# Side-chain choices for a nanobody against a DUF3301 protein

How does a binder fit a surface that is both oily and charged? This site on a DUF3301 domain-containing protein from Pseudomonadota mixes aliphatic side chains with carboxylates, amides and arginines. Covering nonpolar groups is generally favorable, but polar groups that lose their water need new partners.

Target sequence: MENLLLLGLIGLGVWFWLDSMNARERAVAAAIRACKEINVQFLDQTVALESLKPARNANGHLVWRRTYGFEYSLQGVERRRGRAILRGRVLEQVQLDTDDGAIIEQYE

Starting nanobody: QLQLVESGGGLVQAGGSMRLSCAASRNNSPYIMGWHRQAPGKQRELVAKILRRFTAYADSVKGRFTISRDNTKNTVYLQMNSLKVEDTAVYYCAALQITTKQRYWGQGTQVTVSS

Predicted complex (target, then binder):
């Protein structure tokens, strides 16, 4: 009984870690694409999870909604923040902070 | 050197729809393009802005207004639906170059919503 519970917890931990790595990889890709679209320099060592919340995907299944923060550089001098929001494995939104406020690319 | 030419505007009944257009003279740099409005006795406020697929809307127009862009014509559109009397204002096309922070304005077009 106790060994089966321990194995279940380990399995859930591995699943969560793999899900988190996939989500982070997609967030990095989204940040790179967004920065390329507006001709700014993505700072790739700045990606960090800022929020983790339960949510439902388009099919109604329970997934994690993750918000990743990142930074980008203007002309090598100024840093600005961005955010990539994933619902499960699906990119929901990318935000870029600008001097004129945030701009948002909404998916789905 | 960026020139913005606005078109559309005019008089419309409350609940109606109208589309504004803004043509830019060039597209060789990334510009945040969009619309601001200024009602009589009020300060100019952001309505909507767009860069590629990125957008932002004022809370007062979310769900009613849609900004879009036609890259082949270098033109930005503002589709205004479910118009209210309080949407009455002069609407200005604006462009902001992100890296230099240079901002350009159009001449403005009057939108009047009658009840």
């Amino acid at each position: 009984m106790e060994n089966l519970l321990l194995l279940g917890l380990i399995g859930l931990g591995v699943w969560f870690w793999l899900d988190s790595m996939n989500a982070r990889e997609r967030a990095v890709a989204a940040a790179i694409r967004a920065c390329k679209e507006i001709n700014v320099q993505f700072l790739d060592q700045t990606v960090a999870l800022e929020s983790l919340k339960p949510a439902r995907n388009a099919n109604g299944h329970l997934v994690w909604r993750r918000t990743y923060g990142f930074e980008y550089s203007l002309q090598g001098v100024e840093r600005r923040r961005g955010r990539a929001i994933l619902r499960g494995r699906v990119l929901e939104q990318v935000q870029l902070d600008t001097d004129d406020g945030a701009i948002i690319e909404q998916y789905e | 050197q960026l020139q913005l030419v606005e078109s559309g505007g005019g008089l419309v009944q409350a609940g109606g729809s109208m589309r504004l257009s803004c043509a830019a003279s060039r597209n060789n740099s990334p510009y945040i393009m969009g619309w601001h409005r200024q009602a009589p006795g009020k300060q100019r406020e952001l309505v909507a802005k767009i860069l590629r697929r990125f957008t932002a809307y004022a809370d007062s127009v979310k769900g009613r207004f849609t900004i879009s862009r036609d890259n082949t014509k270098n033109t930005v559109y503002l589709q205004m639906n479910s118009l209210k009397v309080e949407d009455t204002a002069v609407y200005y096309c604006a462009a902001l170059q992100i890296t230099t922070k240079q901002r350009y304005w159009g001449q403005g077009t009057q939108v009047t919503v009658s009840s």

All structures here are modelled, and the effects on binding are predicted by scoring them, not measured. Numbering runs sequentially along each chain and follows no antibody scheme. Each mutant is made from the baseline, the best design so far, and its mutations carry forward only if it scores above that baseline.

## K49H and A56F

In the binder's CDR2, K49 hydrogen-bonds to the backbone of target D100 and lies against target I103, while A56 grazes target A102 and I103. What happens when they become histidine and phenylalanine?

Prediction: The mutant scores below the baseline and has no reliable bound arrangement. Histidine may lack lysine's reach, or phenylalanine may crowd the interface; the two effects cannot be separated.

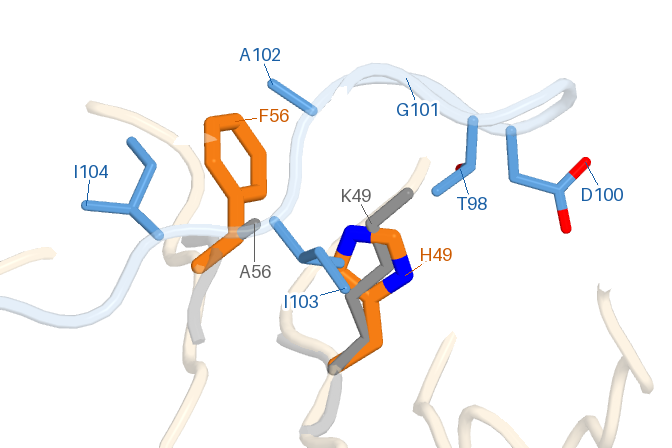
K49H and A56F near target D100, A102 and I103, with old side chains gray, new ones orange and target residues blue. The close-ups each come from a single predicted structure, whose polar contacts are dashed; the text follows the consensus of the predictions, so the two can differ.

## R103K

Binder R103, in CDR3, forms a salt bridge with target D100. Can lysine do the same job?

Prediction: The swap is expected to hurt, and the binder's placement becomes uncertain. Both residues are positive, so arginine's length or its flat guanidinium group may matter beyond charge alone.

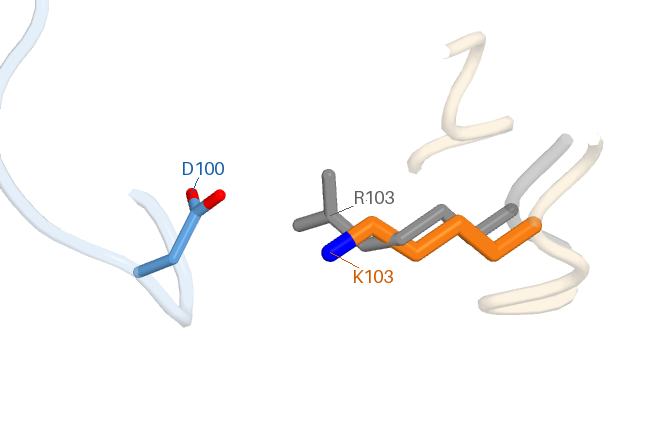
R103K beside target D100.

## K101D

K101 in the binder's CDR3 makes salt bridges with target E78 and D99, but also sits near the positive target R80. How does a charge reversal fare?

Prediction: This mutant is predicted to bind more weakly, and its contacts cannot be assigned. Repulsion from the acidic pair probably outweighs any attraction to target R80.

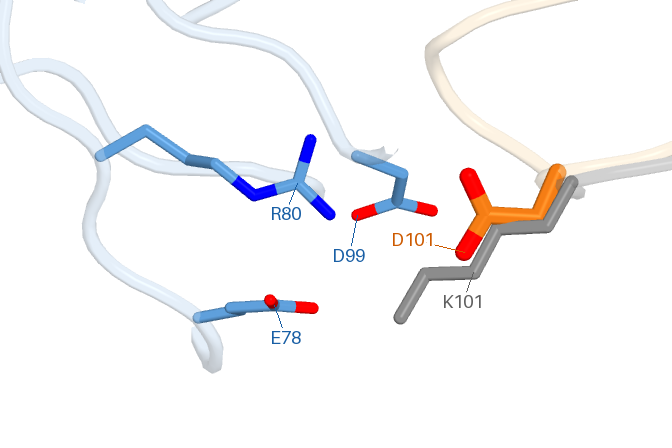
K101D among target E78, R80 and D99.

## T99A

Binder T99, in CDR3, rests against target Q75 and hydrogen-bonds to it through the binder backbone. What does trimming it to alanine do?

Prediction: Alanine is inferior by the score, with no dependable model of the complex. The backbone group remains available, which suggests that the side chain itself contributes.

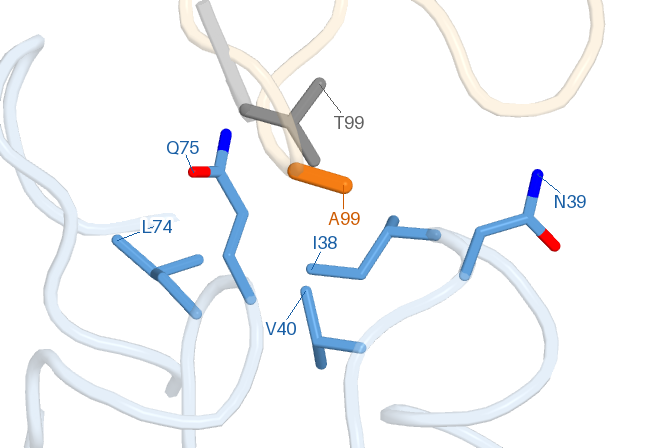
T99A near target N39, L74 and Q75.

## R103Y

Binder R103 still pairs with target D100. Can tyrosine, a neutral hydrogen-bond donor, serve that carboxylate?

Prediction: Tyrosine scores below arginine and leaves the docking unresolved. Together with the lysine result, this points to a preference for guanidinium, which combines charge with several donors.

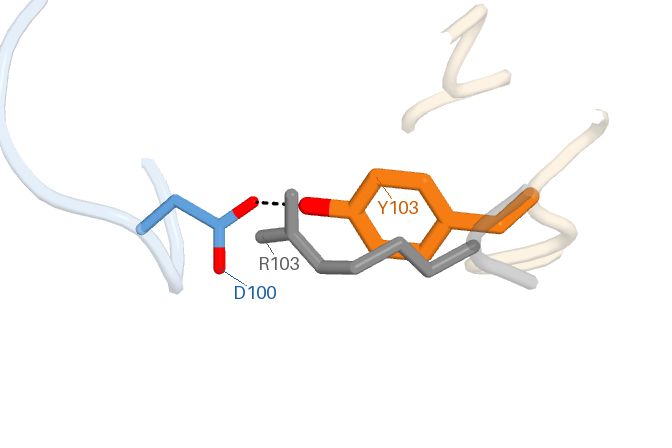
R103Y beside target D100.

## I32F

In CDR1, binder I32 touches target T98. How does a larger, aromatic side chain fit?

Prediction: Weaker binding is predicted, without a trustworthy geometry. The rigid ring may need more room than this spot beside the target loop offers.

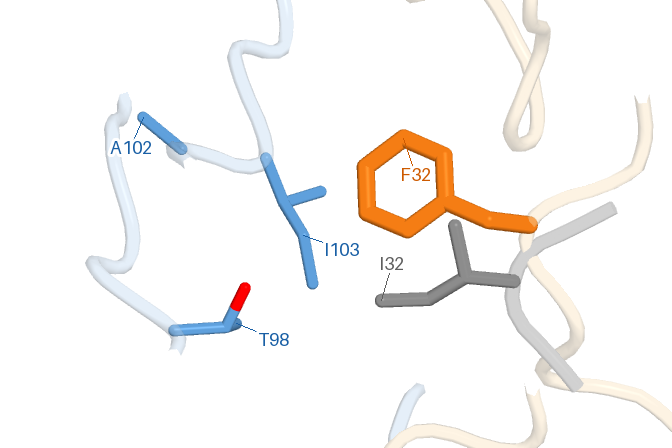
I32F near target T98, A102 and I103.

## L51F

L51 in the binder's CDR2 lies against target I38 and I103. Does phenylalanine suit these nonpolar neighbors?

Prediction: The mutation is expected to hurt, and no clear binding mode emerges. Both side chains are hydrophobic, so leucine's shape probably fits better between the target's helix and strand.

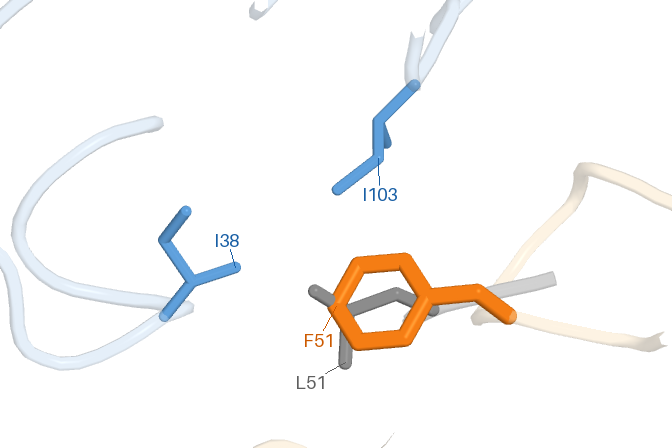
L51F beside target I38 and I103.

## R53G

Binder R53, in CDR2, leans on target E105 and forms a salt bridge with it. What follows from removing the side chain?

Prediction: The glycine mutant scores below the baseline and cannot be placed with confidence. Losing the ion pair is a likely cost, and glycine may also loosen the loop.

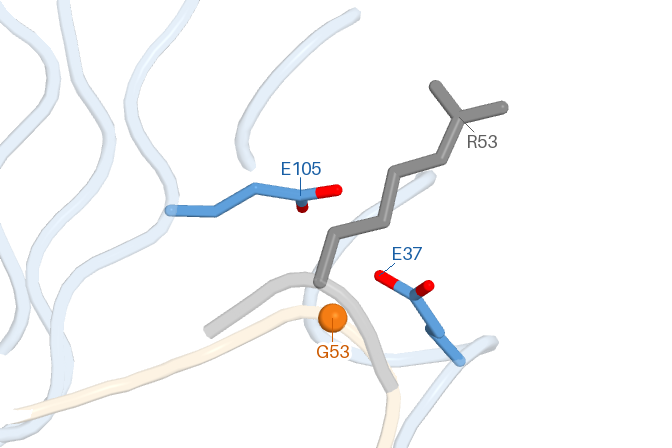
R53G near target E37 and E105.

## T99Q

Binder T99 meets target Q75 through packing and a backbone hydrogen bond. What does a longer polar side chain do here?

Prediction: This mutant is predicted to bind more tightly, and T99Q enters the baseline. Q99 stays against target Q75 and hydrogen-bonds to the backbone of target N39, although the earlier backbone bond is absent. Its amide plausibly reaches a partner too distant for shorter residues.

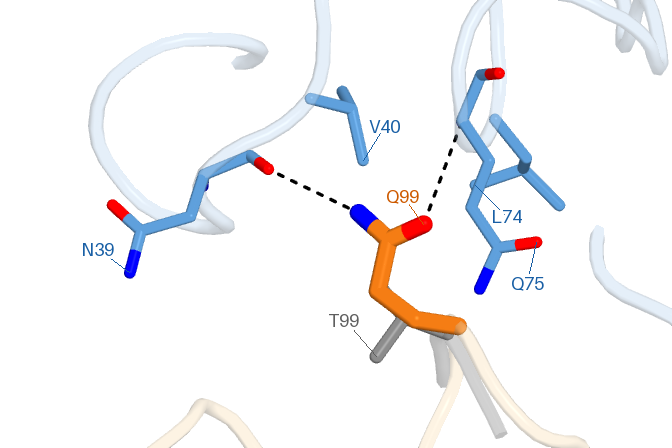
T99Q with target N39, V40, L74 and Q75.

## T55N

T55 in the binder's CDR2 shares a backbone-to-backbone hydrogen bond with target I104. Does switching to asparagine matter?

Prediction: The mutant scores about level with the baseline, so threonine stays. N55 makes the same bond, and the swap is probably tolerated because that bond uses only main-chain atoms.

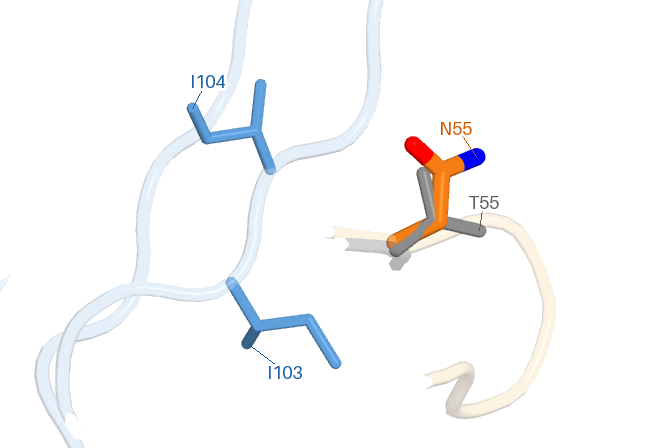
T55N alongside target I103 and I104.

## F54M

Binder F54, in CDR2, nestles among target A34, V94, L96, I103, I104 and E105. Can flexible, nonpolar methionine take its place?

Prediction: Methionine scores far below the baseline, with no credible bound structure. A thin chain probably cannot fill this largely hydrophobic hollow as a broad ring does.

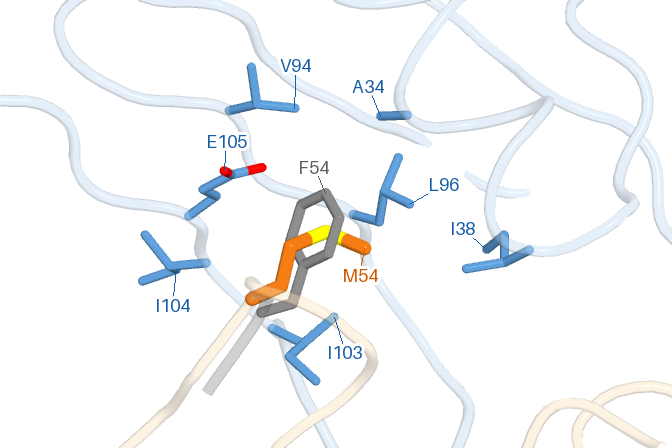
F54M among target A34, I38, V94, L96 and I103.

## F54I

Most target residues around binder F54, including V94, L96 and I103, are aliphatic. How does isoleucine fare among them?

Prediction: Much weaker binding is predicted, and the new contacts are uncertain. Hydrophobicity alone seems insufficient, since isoleucine is shorter and carries its bulk close to the backbone.

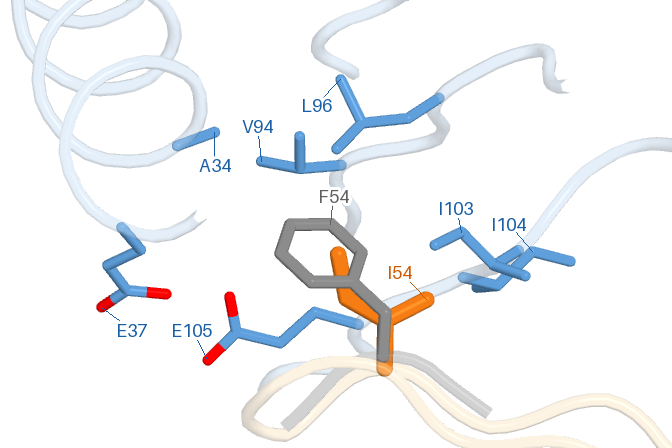
F54I laid onto the earlier design's pose, near target A34, V94, L96 and I103.

## F54K

Binder F54 also touches the acidic target E105. What happens with lysine, which offers a hydrocarbon stem and a positive tip?

Prediction: Lysine is far inferior by the score and gives no settled placement. It likely loses the ring's packing while bringing a charge into mostly oily surroundings.

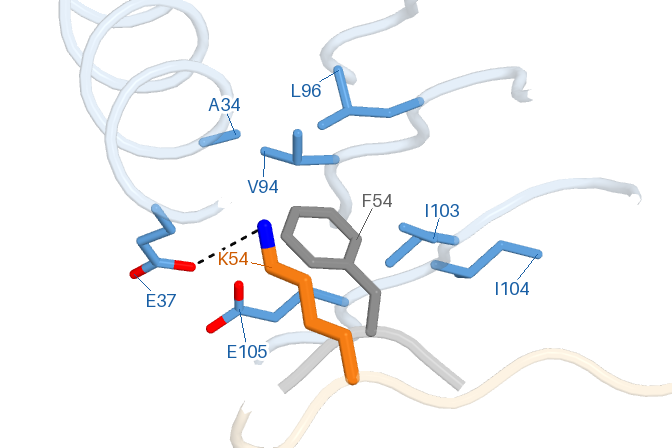
F54K among target E37, V94, L96, I103 and E105.

## P30S

In the current baseline, P30 of the binder's CDR1 touches target I38 and N39. What does small, flexible serine change?

Prediction: Little difference in binding is expected, and proline stays. S30 has no persistent contact with the target, suggesting that proline's contacts contribute little.

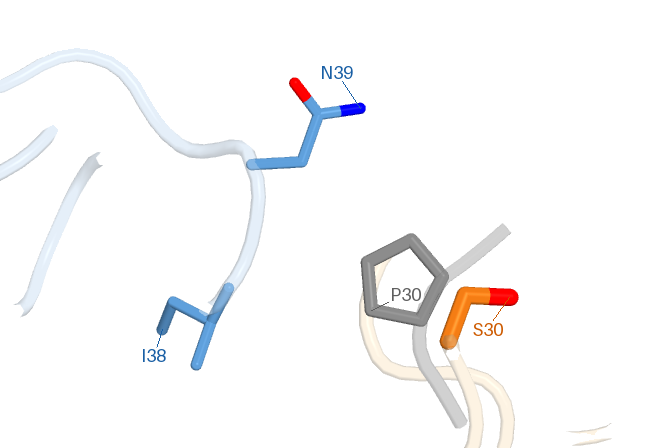
P30S near target I38 and N39.

## I98L

Binder I98, in CDR3, contacts target L74. Does leucine, with the same atoms branched differently, behave the same way?

Prediction: Leucine is superior by the score, so I98L joins T99Q in the baseline. L98 still touches target L74 and also reaches target I38 and T98. Moving the branch outward may let it cover more of this surface.

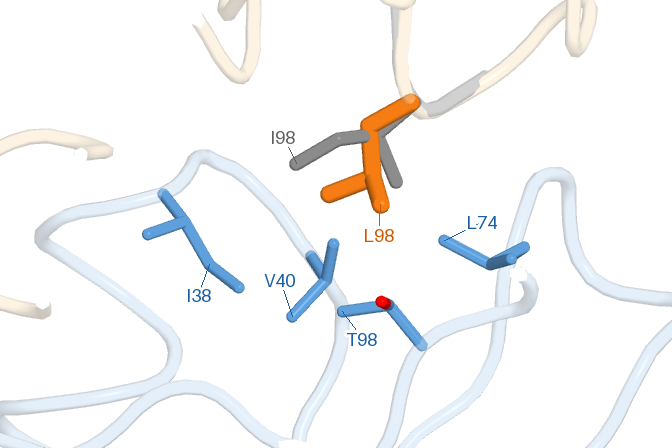
I98L among target I38, V40, L74 and T98.

## F54V and T55L

Binder F54 sits in its hydrophobic hollow, now touching target I38 too, while binder T55 pairs backbones with target I104. What do valine and leucine do together?

Prediction: The pair is expected to hurt greatly, and the complex is poorly defined. The other F54 mutants make loss of the ring the likelier cause, but neither mutation is tested alone.

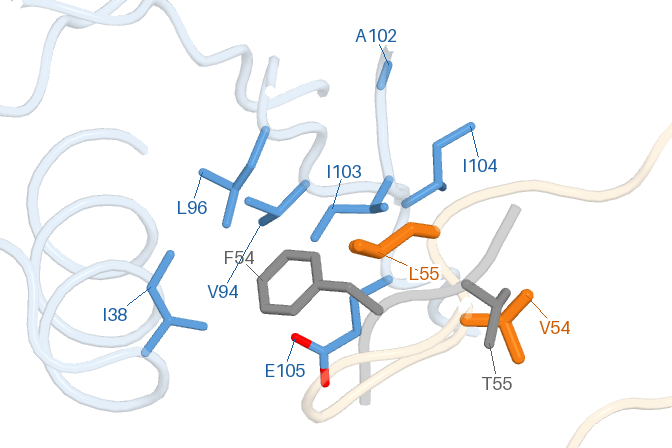
F54V and T55L laid onto the earlier design's pose, near target I38, V94, L96, I103 and I104.

## R52K and L96Y

Binder R52, in CDR2, hydrogen-bonds to the backbone of target E37, and binder L96, in CDR3, lies against target D100. How do lysine and tyrosine compare?

Prediction: The double mutant scores above the baseline, and both mutations carry forward. K52 rests against target E37 without the hydrogen bond, while Y96 hydrogen-bonds to target D99 and touches both D99 and D100. Elsewhere, binder I32, A56 and K101 lose their packing against target T98, I103 and D99, respectively. Tyrosine's hydroxyl plausibly suits this acidic loop, but the gain cannot be assigned to either mutation alone.

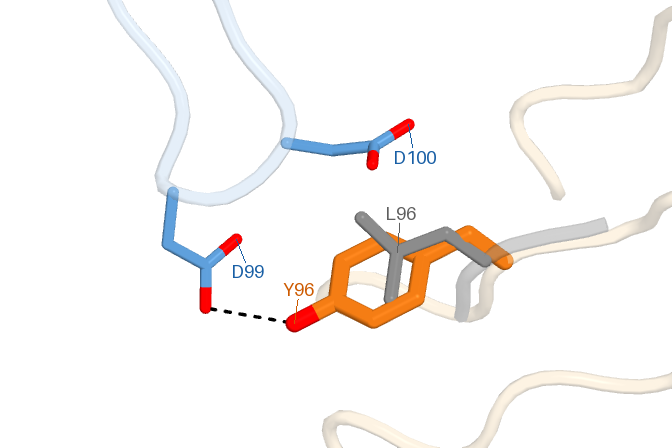
L96Y beside target D99 and D100.

## A56N

A56 in the binder's CDR2 now only brushes target A102. What does an amide side chain do there?

Prediction: Binding is predicted to be about the same, so alanine stays. N56 hydrogen-bonds to the backbone of target A102, but that bond may only repay the cost of taking water away from the amide.

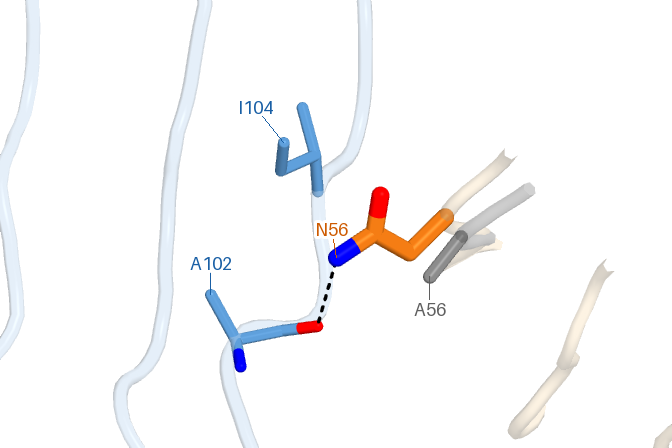
A56N near target A102 and I104.

## A56N and Q99T

Binder A56 skims target A102. Binder Q99 hydrogen-bonds to the backbone of target N39, lies against target Q75 and now also bonds to Q75 through its own backbone. What if A56N accompanies a return to threonine?

Prediction: This mutant scores roughly even with the baseline, and neither mutation is kept. N56 again bonds to the backbone of target A102, while T99 retains only the packing against target Q75. Binder I32 regains target T98, and binder P30 loses target N39. The gains may offset the losses, or glutamine may matter less in this background; the contacts do not settle which.

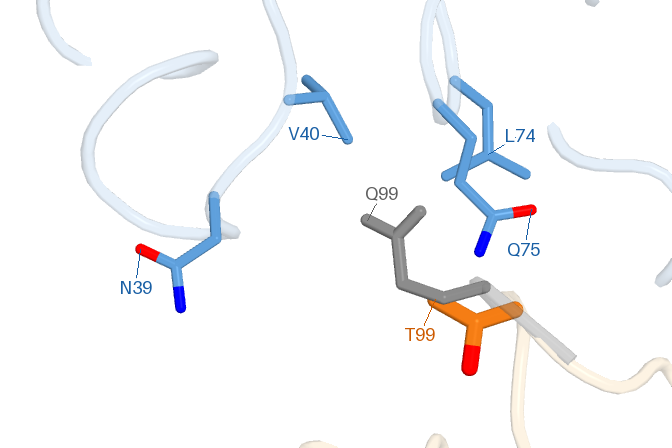
Q99T with target N39, V40, L74 and Q75.

## T99Q, I98L, R52K and L96Y together

The best design of the series carries these four mutations. It scores far above the starting nanobody, and its interface is predicted with moderate confidence.

Final sequence: QLQLVESGGGLVQAGGSMRLSCAASRNNSPYIMGWHRQAPGKQRELVAKILKRFTAYADSVKGRFTISRDNTKNTVYLQMNSLKVEDTAVYYCAAYQLQTKQRYWGQGTQVTVSS

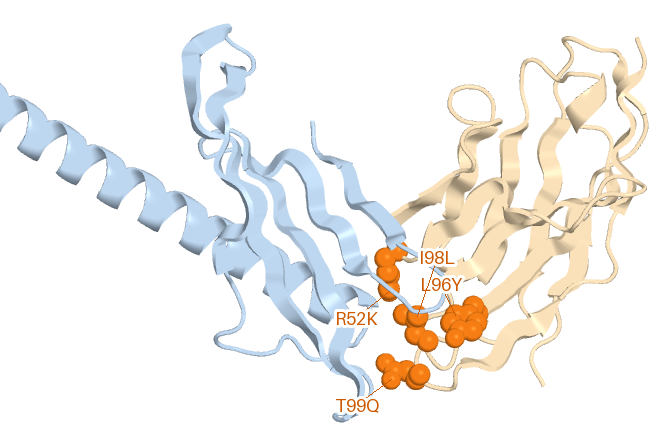
The whole final complex, with the target pale blue, the binder pale orange and the side chains that differ from the start as orange spheres.

## What this target wants from a binder

The predictions most strongly favor phenylalanine at binder position 54, set against target A34, I38, V94, L96 and I103. Nearby, they favor leucine at binder position 51. Binder position 55 pairs its backbone with target I104 and accepts threonine or asparagine.

Around this core, the predictions favor positive side chains facing the target's acids: binder R53 with target E37 and E105, binder K101 with target E78 and D99, and binder R103 with target D100. Binder K49 also pairs with target D100, though its contribution is never isolated. Likewise, binder K52 and Y96 are supported only as a pair.

In the binder's CDR3, leucine is preferred to isoleucine at 98, although only its contact with target T98 persists in the final model. Glutamine is favored at binder position 99, where it reaches the backbone of target N39, but threonine scores similarly when accompanied by A56N.

The binder changes predicted to hurt are aliphatic residues or lysine at 54, phenylalanine at 32 or 51, an acid at 101, lysine or tyrosine at 103, and minimal side chains at 53 or 99. Binder positions 30 and 56 tolerate serine and asparagine, respectively, showing that a contact lost or a hydrogen bond gained need not change predicted binding.